# Design review: an antibody Fv against a PadR family regulator

The binder covered a surface of helices, strands and loops, mixing acidic residues, arginines and nonpolar patches, on a putative PadR family transcriptional regulator from Actinomycetes. Every structure and outcome here was computed, and none was measured.

Target: MADQTWPGDWLRGPLVLAVMRILLDGPTYGYAIGTRLEEAGLGSIKGGTLYPLLSRLDASGLVVTQWEQGEGGPGRKYFELTPEGRADFAARSAQWCEFARLTTTFIGEAGS

Starting design and first lead: VH: EVQLVESGGGLVQPGGSLRLSCAASGFTFTIDYVHWVRQAPGKGLEWVAAISRSRGTTYYADSVKGRFTISADTSKNTAYLQMNSLRAEDTAVYYCSRYPPDKFSLVWGQGTLVTVSS VL: DIQMTQSPSSLSASVGDRVTITCRASQDNVYSVAWYQQKPGKAPKLLIYSTDRLQSGVPSRFSGSRSGTDFTLTISSLQPEDFATYYCQQRDYLTYTFGQGTKVEIK

A model of the two together, with the target as the first chain:
Amino acid sequence: MADQTWPGDWLRGPLVLAVMRILLDGPTYGYAIGTRLEEAGLGSIKGGTLYPLLSRLDASGLVVTQWEQGEGGPGRKYFELTPEGRADFAARSAQWCEFARLTTTFIGEAGS
Amino acid sequence: EVQLVESGGGLVQPGGSLRLSCAASGFTFTIDYVHWVRQAPGKGLEWVAAISRSRGTTYYADSVKGRFTISADTSKNTAYLQMNSLRAEDTAVYYCSRYPPDKFSLVWGQGTLVTVSS
Amino acid sequence: DIQMTQSPSSLSASVGDRVTITCRASQDNVYSVAWYQQKPGKAPKLLIYSTDRLQSGVPSRFSGSRSGTDFTLTISSLQPEDFATYYCQQRDYLTYTFGQGTKVEIK
């Protein structure tokens, strides 16, 4: 299964939206977010990228971080969208999709 | 493995009150979001209420707003649905369900029957 | 308040048939749904989450899709154990709602 990698510059903008899209399905752990991103074709996102992104979302009030003590194992942090995060995702994802549409059209149609 | 057990159902007259309990058992974890969903005999599923215990917020379907109160007791790993001013149309099997991390789905109990009848 | 309108309310089909059930959201801000199977006397069982992702242990004949505000559950080749009632549920907004259900009967 492929080593699909994208230039990091391309991922900076939409990665936060992809993470929030995953959290729309419910609270989950960072490793599960990473797995979902890879399954979506966005490549293997390292914890050194993913966790600071989640921390910034938490600081902005768009995500909350909670702790769950696991039976027989170490506790784990899990992440959940806030109502503000759901609203922010709705607004910003619409804006991103329009930007992506325009950019794709412009780049792909020389002299249009 | 988490199991959910609802209790507190029974027969009650219109205008009466009843309190349902939802206890989690199995592996221990913090209950944060708990939902109540009901199913009237021969009818579909109807979401009733939810609570986020960590945020102290509650949500209710319009059909029960003002009559039902959802609450939780973290120390007992239990959630409650206080049902007041009961009506015949509240007759249903009441399920509690939880949204555990990394399951991407609600986990369901077996349900408890509430019958509101004269 | 978001409404999830499910159709048809019931259907009869033969083993091996392709069955399609549709759930329409009343608003375009529903991004994903879950699909549940319920057999008489049992709690609902998750089949599909996040619109098109198959739950572990669910046969691959089940699939989900979205087109605009229409969400679809498909059973590619109906089996006798698929006799049940199916529900969609929206989960990505502040209130949670279910469709009215579709009863699938095997001829």

H: and L: mark the binder's heavy and light chains, and unprefixed residues belong to the target. Numbering is sequential along each chain.

## Round 1

L:Y93E ranked lower than the starting design. This CDR-L3 tyrosine had only grazed R86, and the variant could not be placed reliably, so the contacts left the drop unexplained.

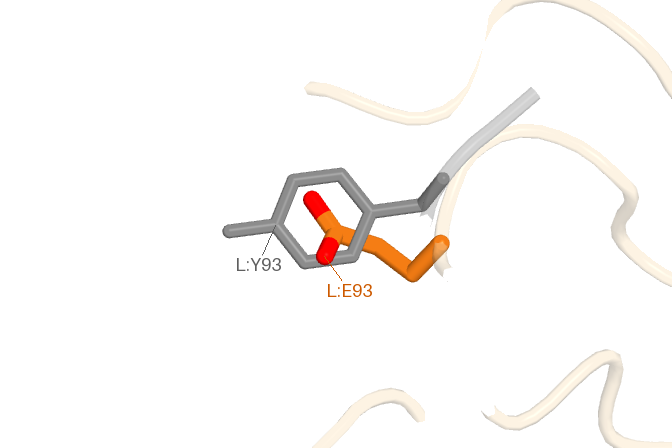
L:Y93E on the earlier pose, old side chain gray and new orange, with no target residue (blue in other close-ups) near enough to draw. The close-ups each come from a single predicted structure, whose polar contacts are dashed; only those that persist from model to model count as bonds in the text.

## Round 2

H:F104L/L:Y31D/L:R53Y ranked below the current lead and gave no dependable pose. H:F104 had rested against D25, L:Y31 against L24 and F89, and L:R53 had paired with E39. Putting a charged aspartate beside nonpolar L24 and F89 was one plausible cost.

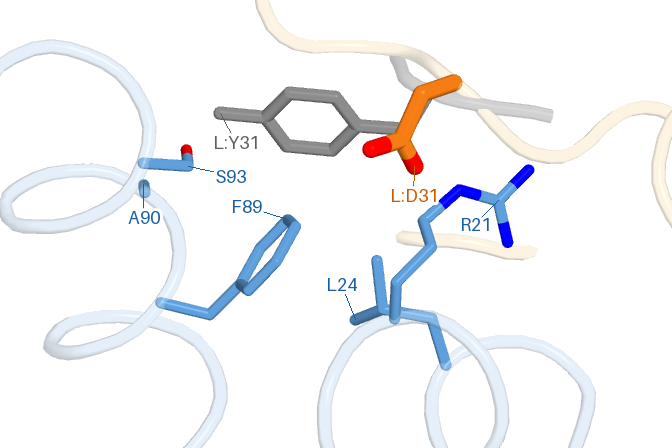
L:Y31D on the earlier pose, with R21, L24 and F89.

## Round 3

H:F29N/H:S54A/L:Y49W ranked higher and became the current lead. H:F29 had pressed against E68, whereas the asparagine only brushed Y29, E68 and R76. H:A54 gave up a hydrogen bond to Q66, and the framework tryptophan just reached R36, where tyrosine had made no lasting contact. Removing a nonpolar ring from beside an acid may have helped, as may offering one to an arginine, but neither was tested alone.

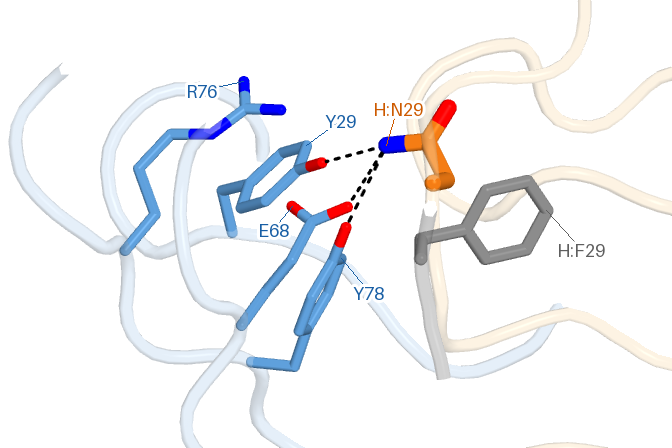
H:F29N with Y29, E68, R76 and Y78.

## Round 4

With H:F27I/H:P101V/L:Y31I, the design ranked lower. Neither residue at H:27 engaged the target steadily. The valine lay against P27 and T28 instead of Y78, while L:I31 kept the tyrosine's packing partners but lost a backbone hydrogen bond to R21. H:F104 also left D25 and T28, suggesting a disturbed CDR-H3.

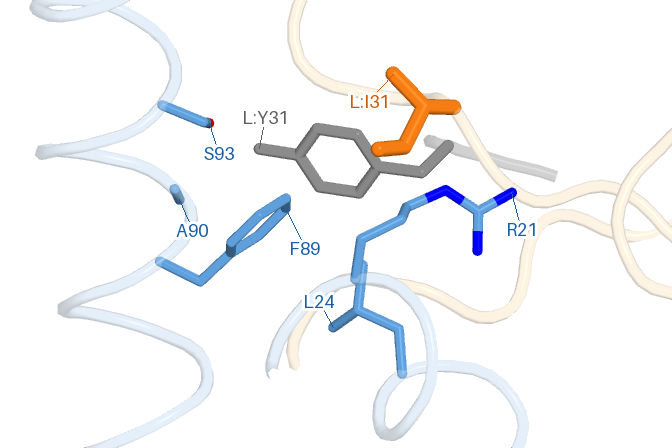
L:Y31I with R21, L24 and F89.

## Round 5

H:Y33F/L:Y31A ranked lower. Without its hydroxyl, H:F33 lost the hydrogen bond to E80, and the small L:A31 touched R21 but no longer L24 or F89. The binder shifted, and H:R55 traded its salt bridge with E80 for one with D58. Either change could have been responsible.

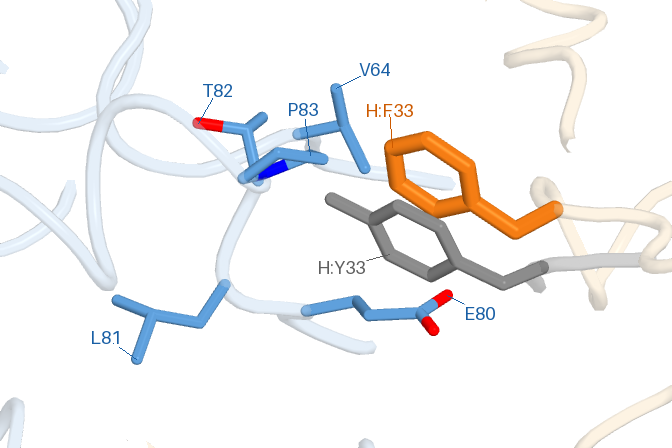
H:Y33F overlaid in the new pose, with V64, E80, T82 and P83.

## Round 6

L:S32G/L:S50V/L:D92E ranked far lower, with no reliable placement. Both serines had hydrogen-bonded to D25, which neither glycine nor valine can do through a side chain. That loss probably mattered, though lengthening L:D92 could also have upset its salt bridge with R86.

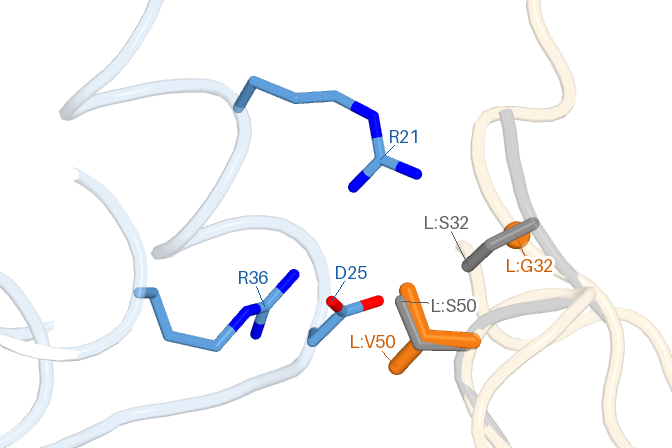
L:S32G/L:S50V on the earlier pose, with R21, D25 and R36.

## Round 7

The single change L:R53H ranked higher and was carried forward. The arginine had formed a salt bridge with E39 but crowded the similarly charged R36. Histidine, shorter and mostly neutral, touched both lightly, so relief from repulsion likely outweighed the lost bridge. Elsewhere, H:P101 gained a backbone hydrogen bond to T28, and L:Y31 reached A90.

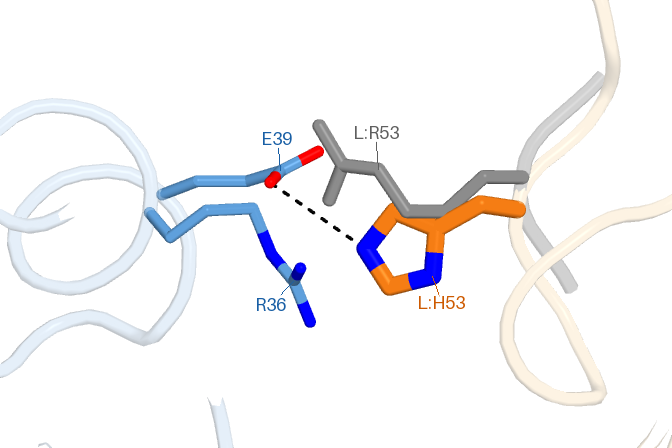
L:R53H with R36 and E39.

## Round 8

H:T30K/L:Y93E ranked far below the current lead, and its pose was uncertain. H:T30 had lacked a steady partner, but L:Y93 by now lay against E80 and P83. A glutamate there would lose the ring's packing and could repel E80.

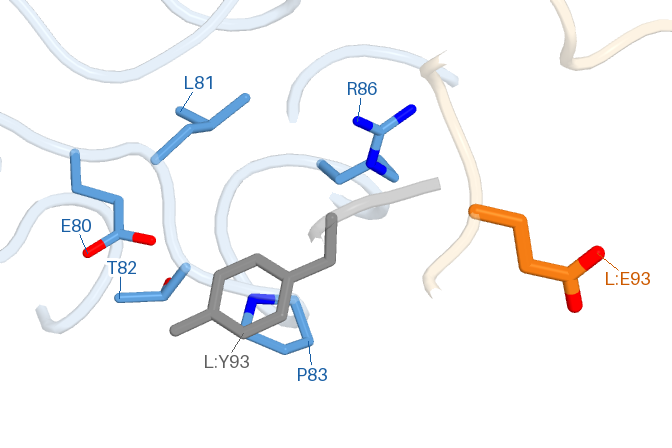
L:Y93E on the earlier pose, with E80, P83 and R86.

## Round 9

The paired leucines of H:Y33L/L:Y31L ranked far lower and yielded no trustworthy complex. H:Y33 had touched P27 and hydrogen-bonded to E80, while L:Y31 had covered L24, F89 and A90. Leucine lacks both the hydroxyl and the flat ring, so hydrophobicity alone seemed insufficient at one or both sites.

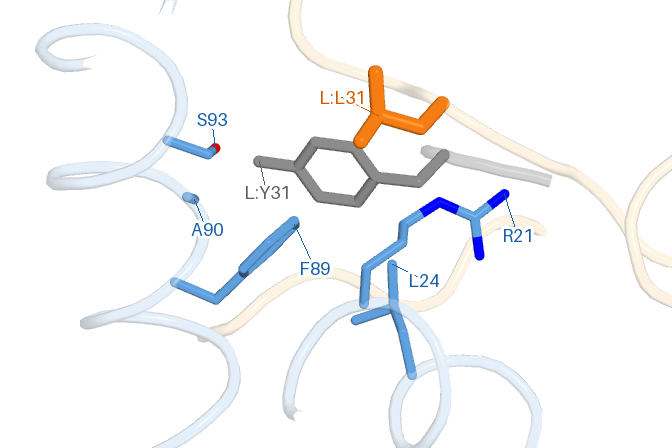
L:Y31L with L24, F89 and A90.

## Round 10

H:A54S/L:R91N ranked about level with the current lead and was not kept. The serine restored the hydrogen bond to Q66, and L:N91 retained only D25 among the arginine's glancing contacts. H:T30 gained hydrogen bonds to E68 while some packing elsewhere was lost, so gains and losses may have cancelled.

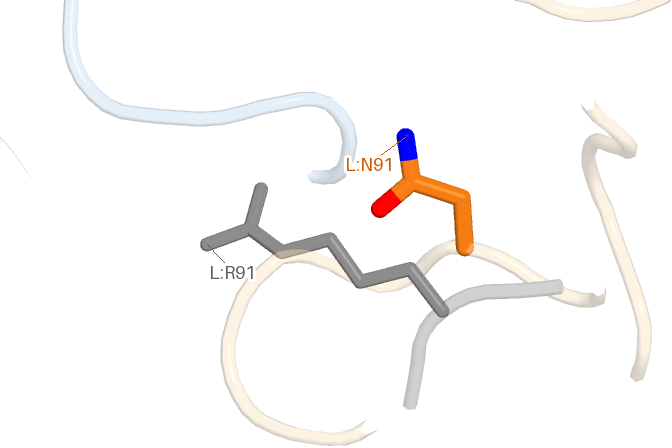
L:R91N overlaid in the new pose, with no target residue near enough to draw.

## Round 11

Tried alone on the current lead, L:Y93E ranked far lower, without a convincing pose. Replacing the ring against E80 and P83 with an acid was therefore enough to account for round 8. The penalty exceeded that of round 1, perhaps because the tyrosine had since settled into the interface.

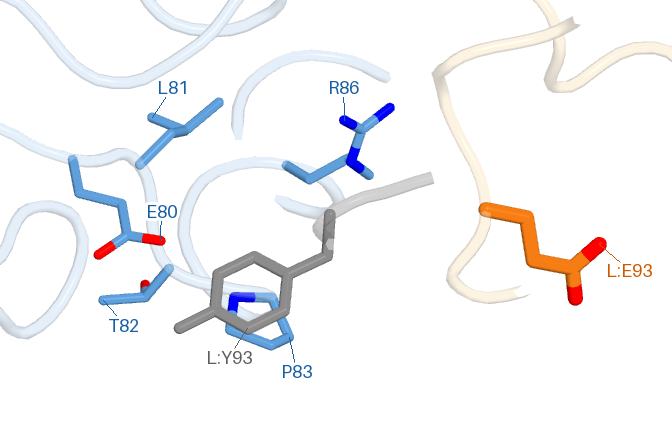
L:Y93E on the earlier pose, with E80, T82 and P83.

## Round 12

H:R55F/L:W49Y ranked far lower. The phenylalanine lay across V64, T65, Q66 and E80, a surface the arginine had only skimmed, while reverting L:W49 removed its packing against R36. The binder moved, and H:P101 lost its bond to T28. The added packing apparently did not repay these losses.

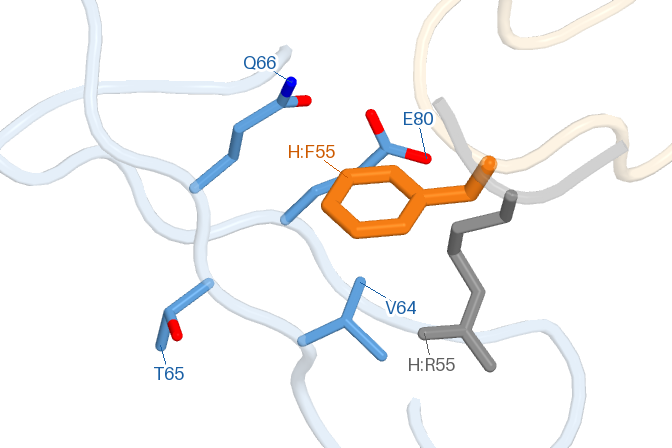
H:R55F overlaid in the new pose, with V64, T65, Q66 and E80.

## Round 13

L:S32K ranked far lower and could not be positioned with confidence. Although lysine complements the charge of D25, the serine had already been within hydrogen-bonding reach of it. The site probably had no room for a long side chain.

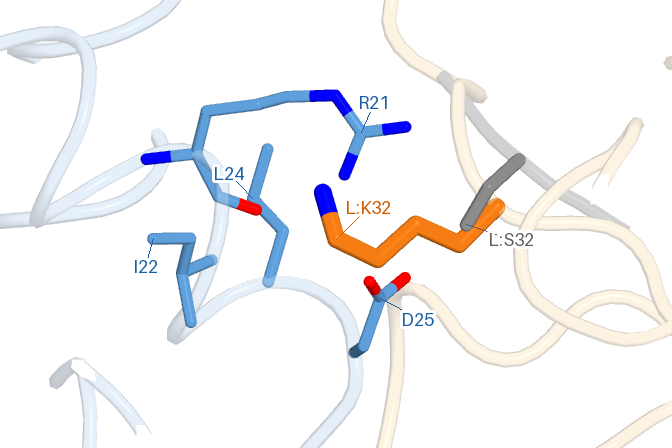
L:S32K on the earlier pose, with R21, I22, L24 and D25.

## Round 14

H:P101Q/L:Y31F fell far lower in rank, leaving the pose unresolved. The proline had rested on Y29, its backbone bonded to T28, and glutamine may have loosened that loop. L:F31 retained the ring that had met L24, F89 and A90, but a cost from its missing hydroxyl could not be excluded.

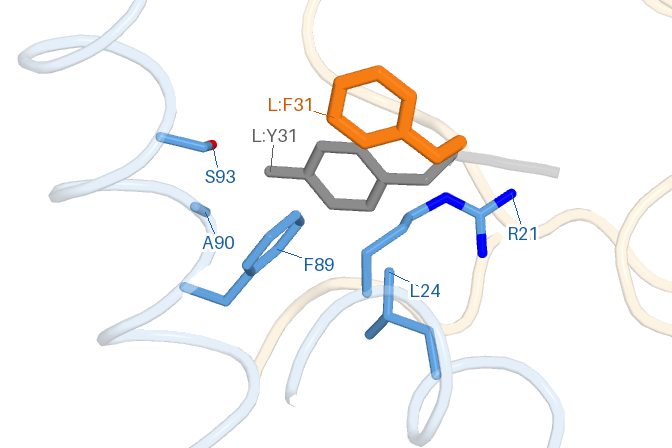
L:Y31F with L24, F89 and A90.

## Round 15

H:S52V/H:P101M/L:N29Y ranked far lower and had no credible placement. H:S52 had made no steady contact, and L:N29 had merely brushed R86. Losing the rigid proline beside T28 and Y29 was thus the likeliest cause, though it was not isolated.

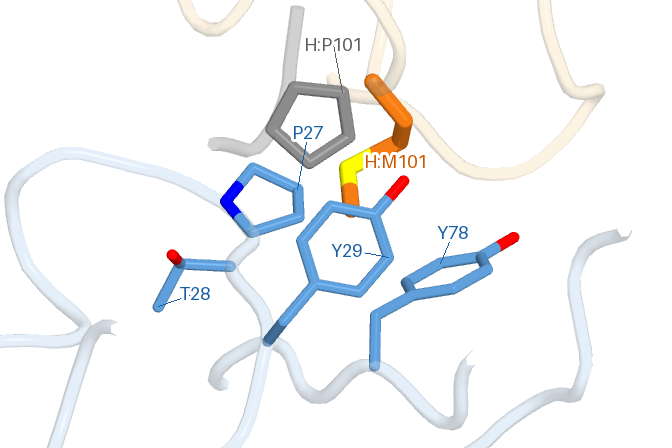
H:P101M with P27, T28, Y29 and Y78.

## Round 16

Combining H:Y99F/L:Y31H/L:Y93V ranked the design far lower, with an uncertain pose. H:Y99 had hydrogen-bonded to the backbone of D25, L:Y31 had covered the patch around L24, and L:Y93 had met E80 and P83. Removing a hydroxyl and shrinking two side chains may have compromised all three sites.

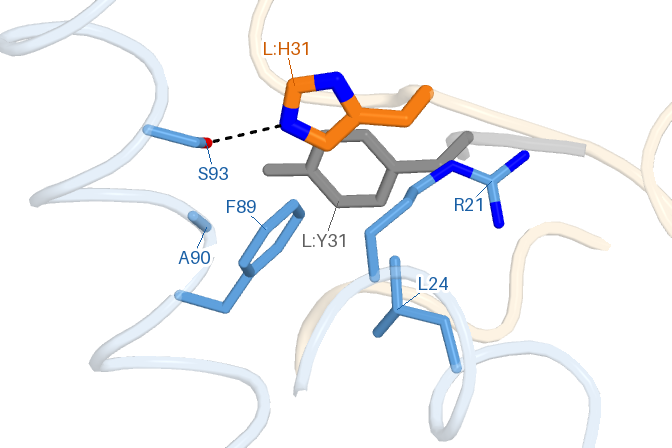
L:Y31H with L24, F89 and A90.

## Round 17

H:T30K/H:P100L ranked higher and became the current lead. The lysine reached Q69, where threonine had had no steady partner, and its charge may have suited that acidic stretch. Neither residue at H:100 held a target contact, so any effect there was probably through loop shape. H:Y33 gained a hydrogen bond to Y78, while H:Y99 lost its bond to D25. The two contributions could not be separated.

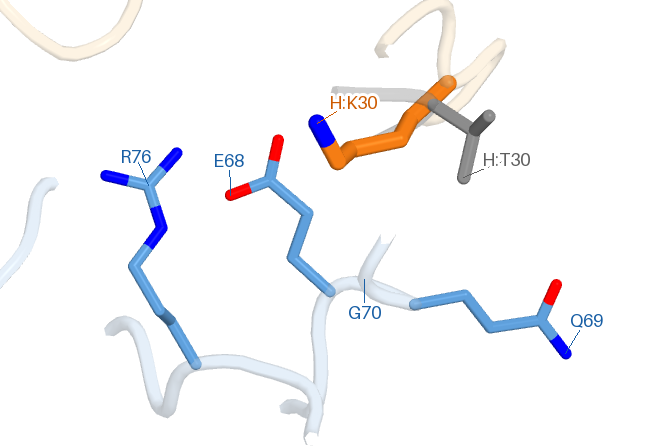
H:T30K with E68, Q69, G70 and R76.

## Round 18

H:P101Y/H:F104N ranked far lower. In a shifted pose, the tyrosine met P27, Q66, E68 and Y78 in place of T28 and Y29. The asparagine kept none of the phenylalanine's contacts with I22, D25, T28 and R36. Together they seemed to unseat CDR-H3.

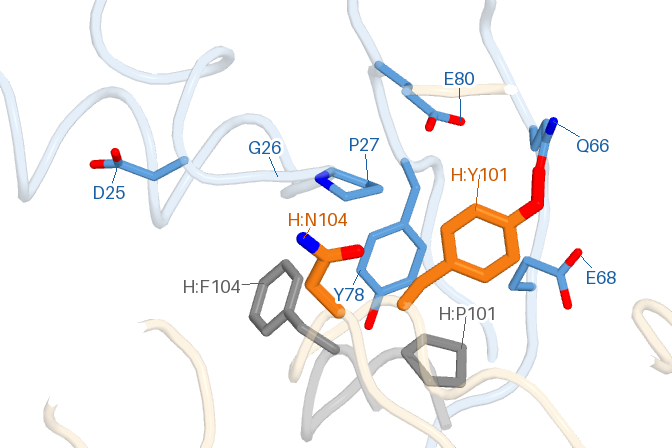
H:P101Y/H:F104N overlaid in the new pose, with D25, P27, Q66, E68 and Y78.

## The final design

The round 17 design was the best, ranking far higher than the start with a confidently predicted interface. It carried H:F29N/H:T30K/H:S54A/H:P100L and L:Y49W/L:R53H.

Final sequence: VH: EVQLVESGGGLVQPGGSLRLSCAASGFTNKIDYVHWVRQAPGKGLEWVAAISRARGTTYYADSVKGRFTISADTSKNTAYLQMNSLRAEDTAVYYCSRYLPDKFSLVWGQGTLVTVSS VL: DIQMTQSPSSLSASVGDRVTITCRASQDNVYSVAWYQQKPGKAPKLLIWSTDHLQSGVPSRFSGSRSGTDFTLTISSLQPEDFATYYCQQRDYLTYTFGQGTKVEIK

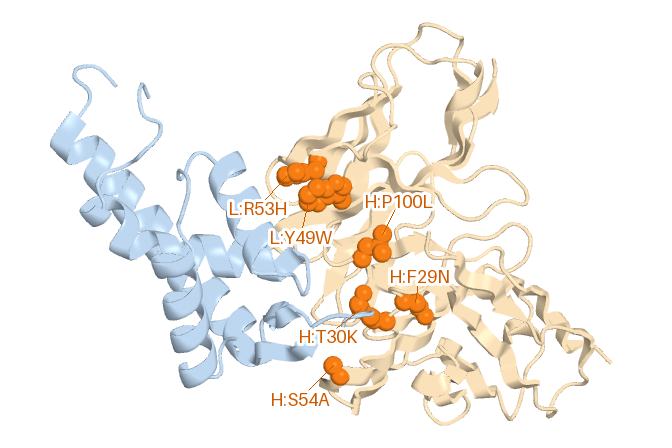
The final complex, target pale blue and binder pale orange, with changed side chains as orange spheres.

## What the predictions favored

The predictions favored small hydrogen-bond donors at L:S32 and L:S50 for D25, supported by aromatic side chains: L:Y31 against R21, L24 and F89, H:F104 across I22, D25, T28 and R36, and L:W49 on R36. H:Y99 and H:P101 held the loop from G26 to Y29. Every variant replacing L:Y31, H:Y33, H:P101 or H:F104 ranked lower, though always alongside other changes.

Around E80, the preferred arrangement was a hydroxyl from H:Y33, a positive charge from H:R55 and a ring at L:Y93, with acidic L:D92 paired to R86. Beside R36, histidine at L:53 was favored over arginine and ultimately hydrogen-bonded to E39.

The clearest things to avoid, each isolated by a single change, were glutamate at L:93, lysine at L:32 and arginine at L:53. Variants that gained packing while shifting the pose also ranked lower.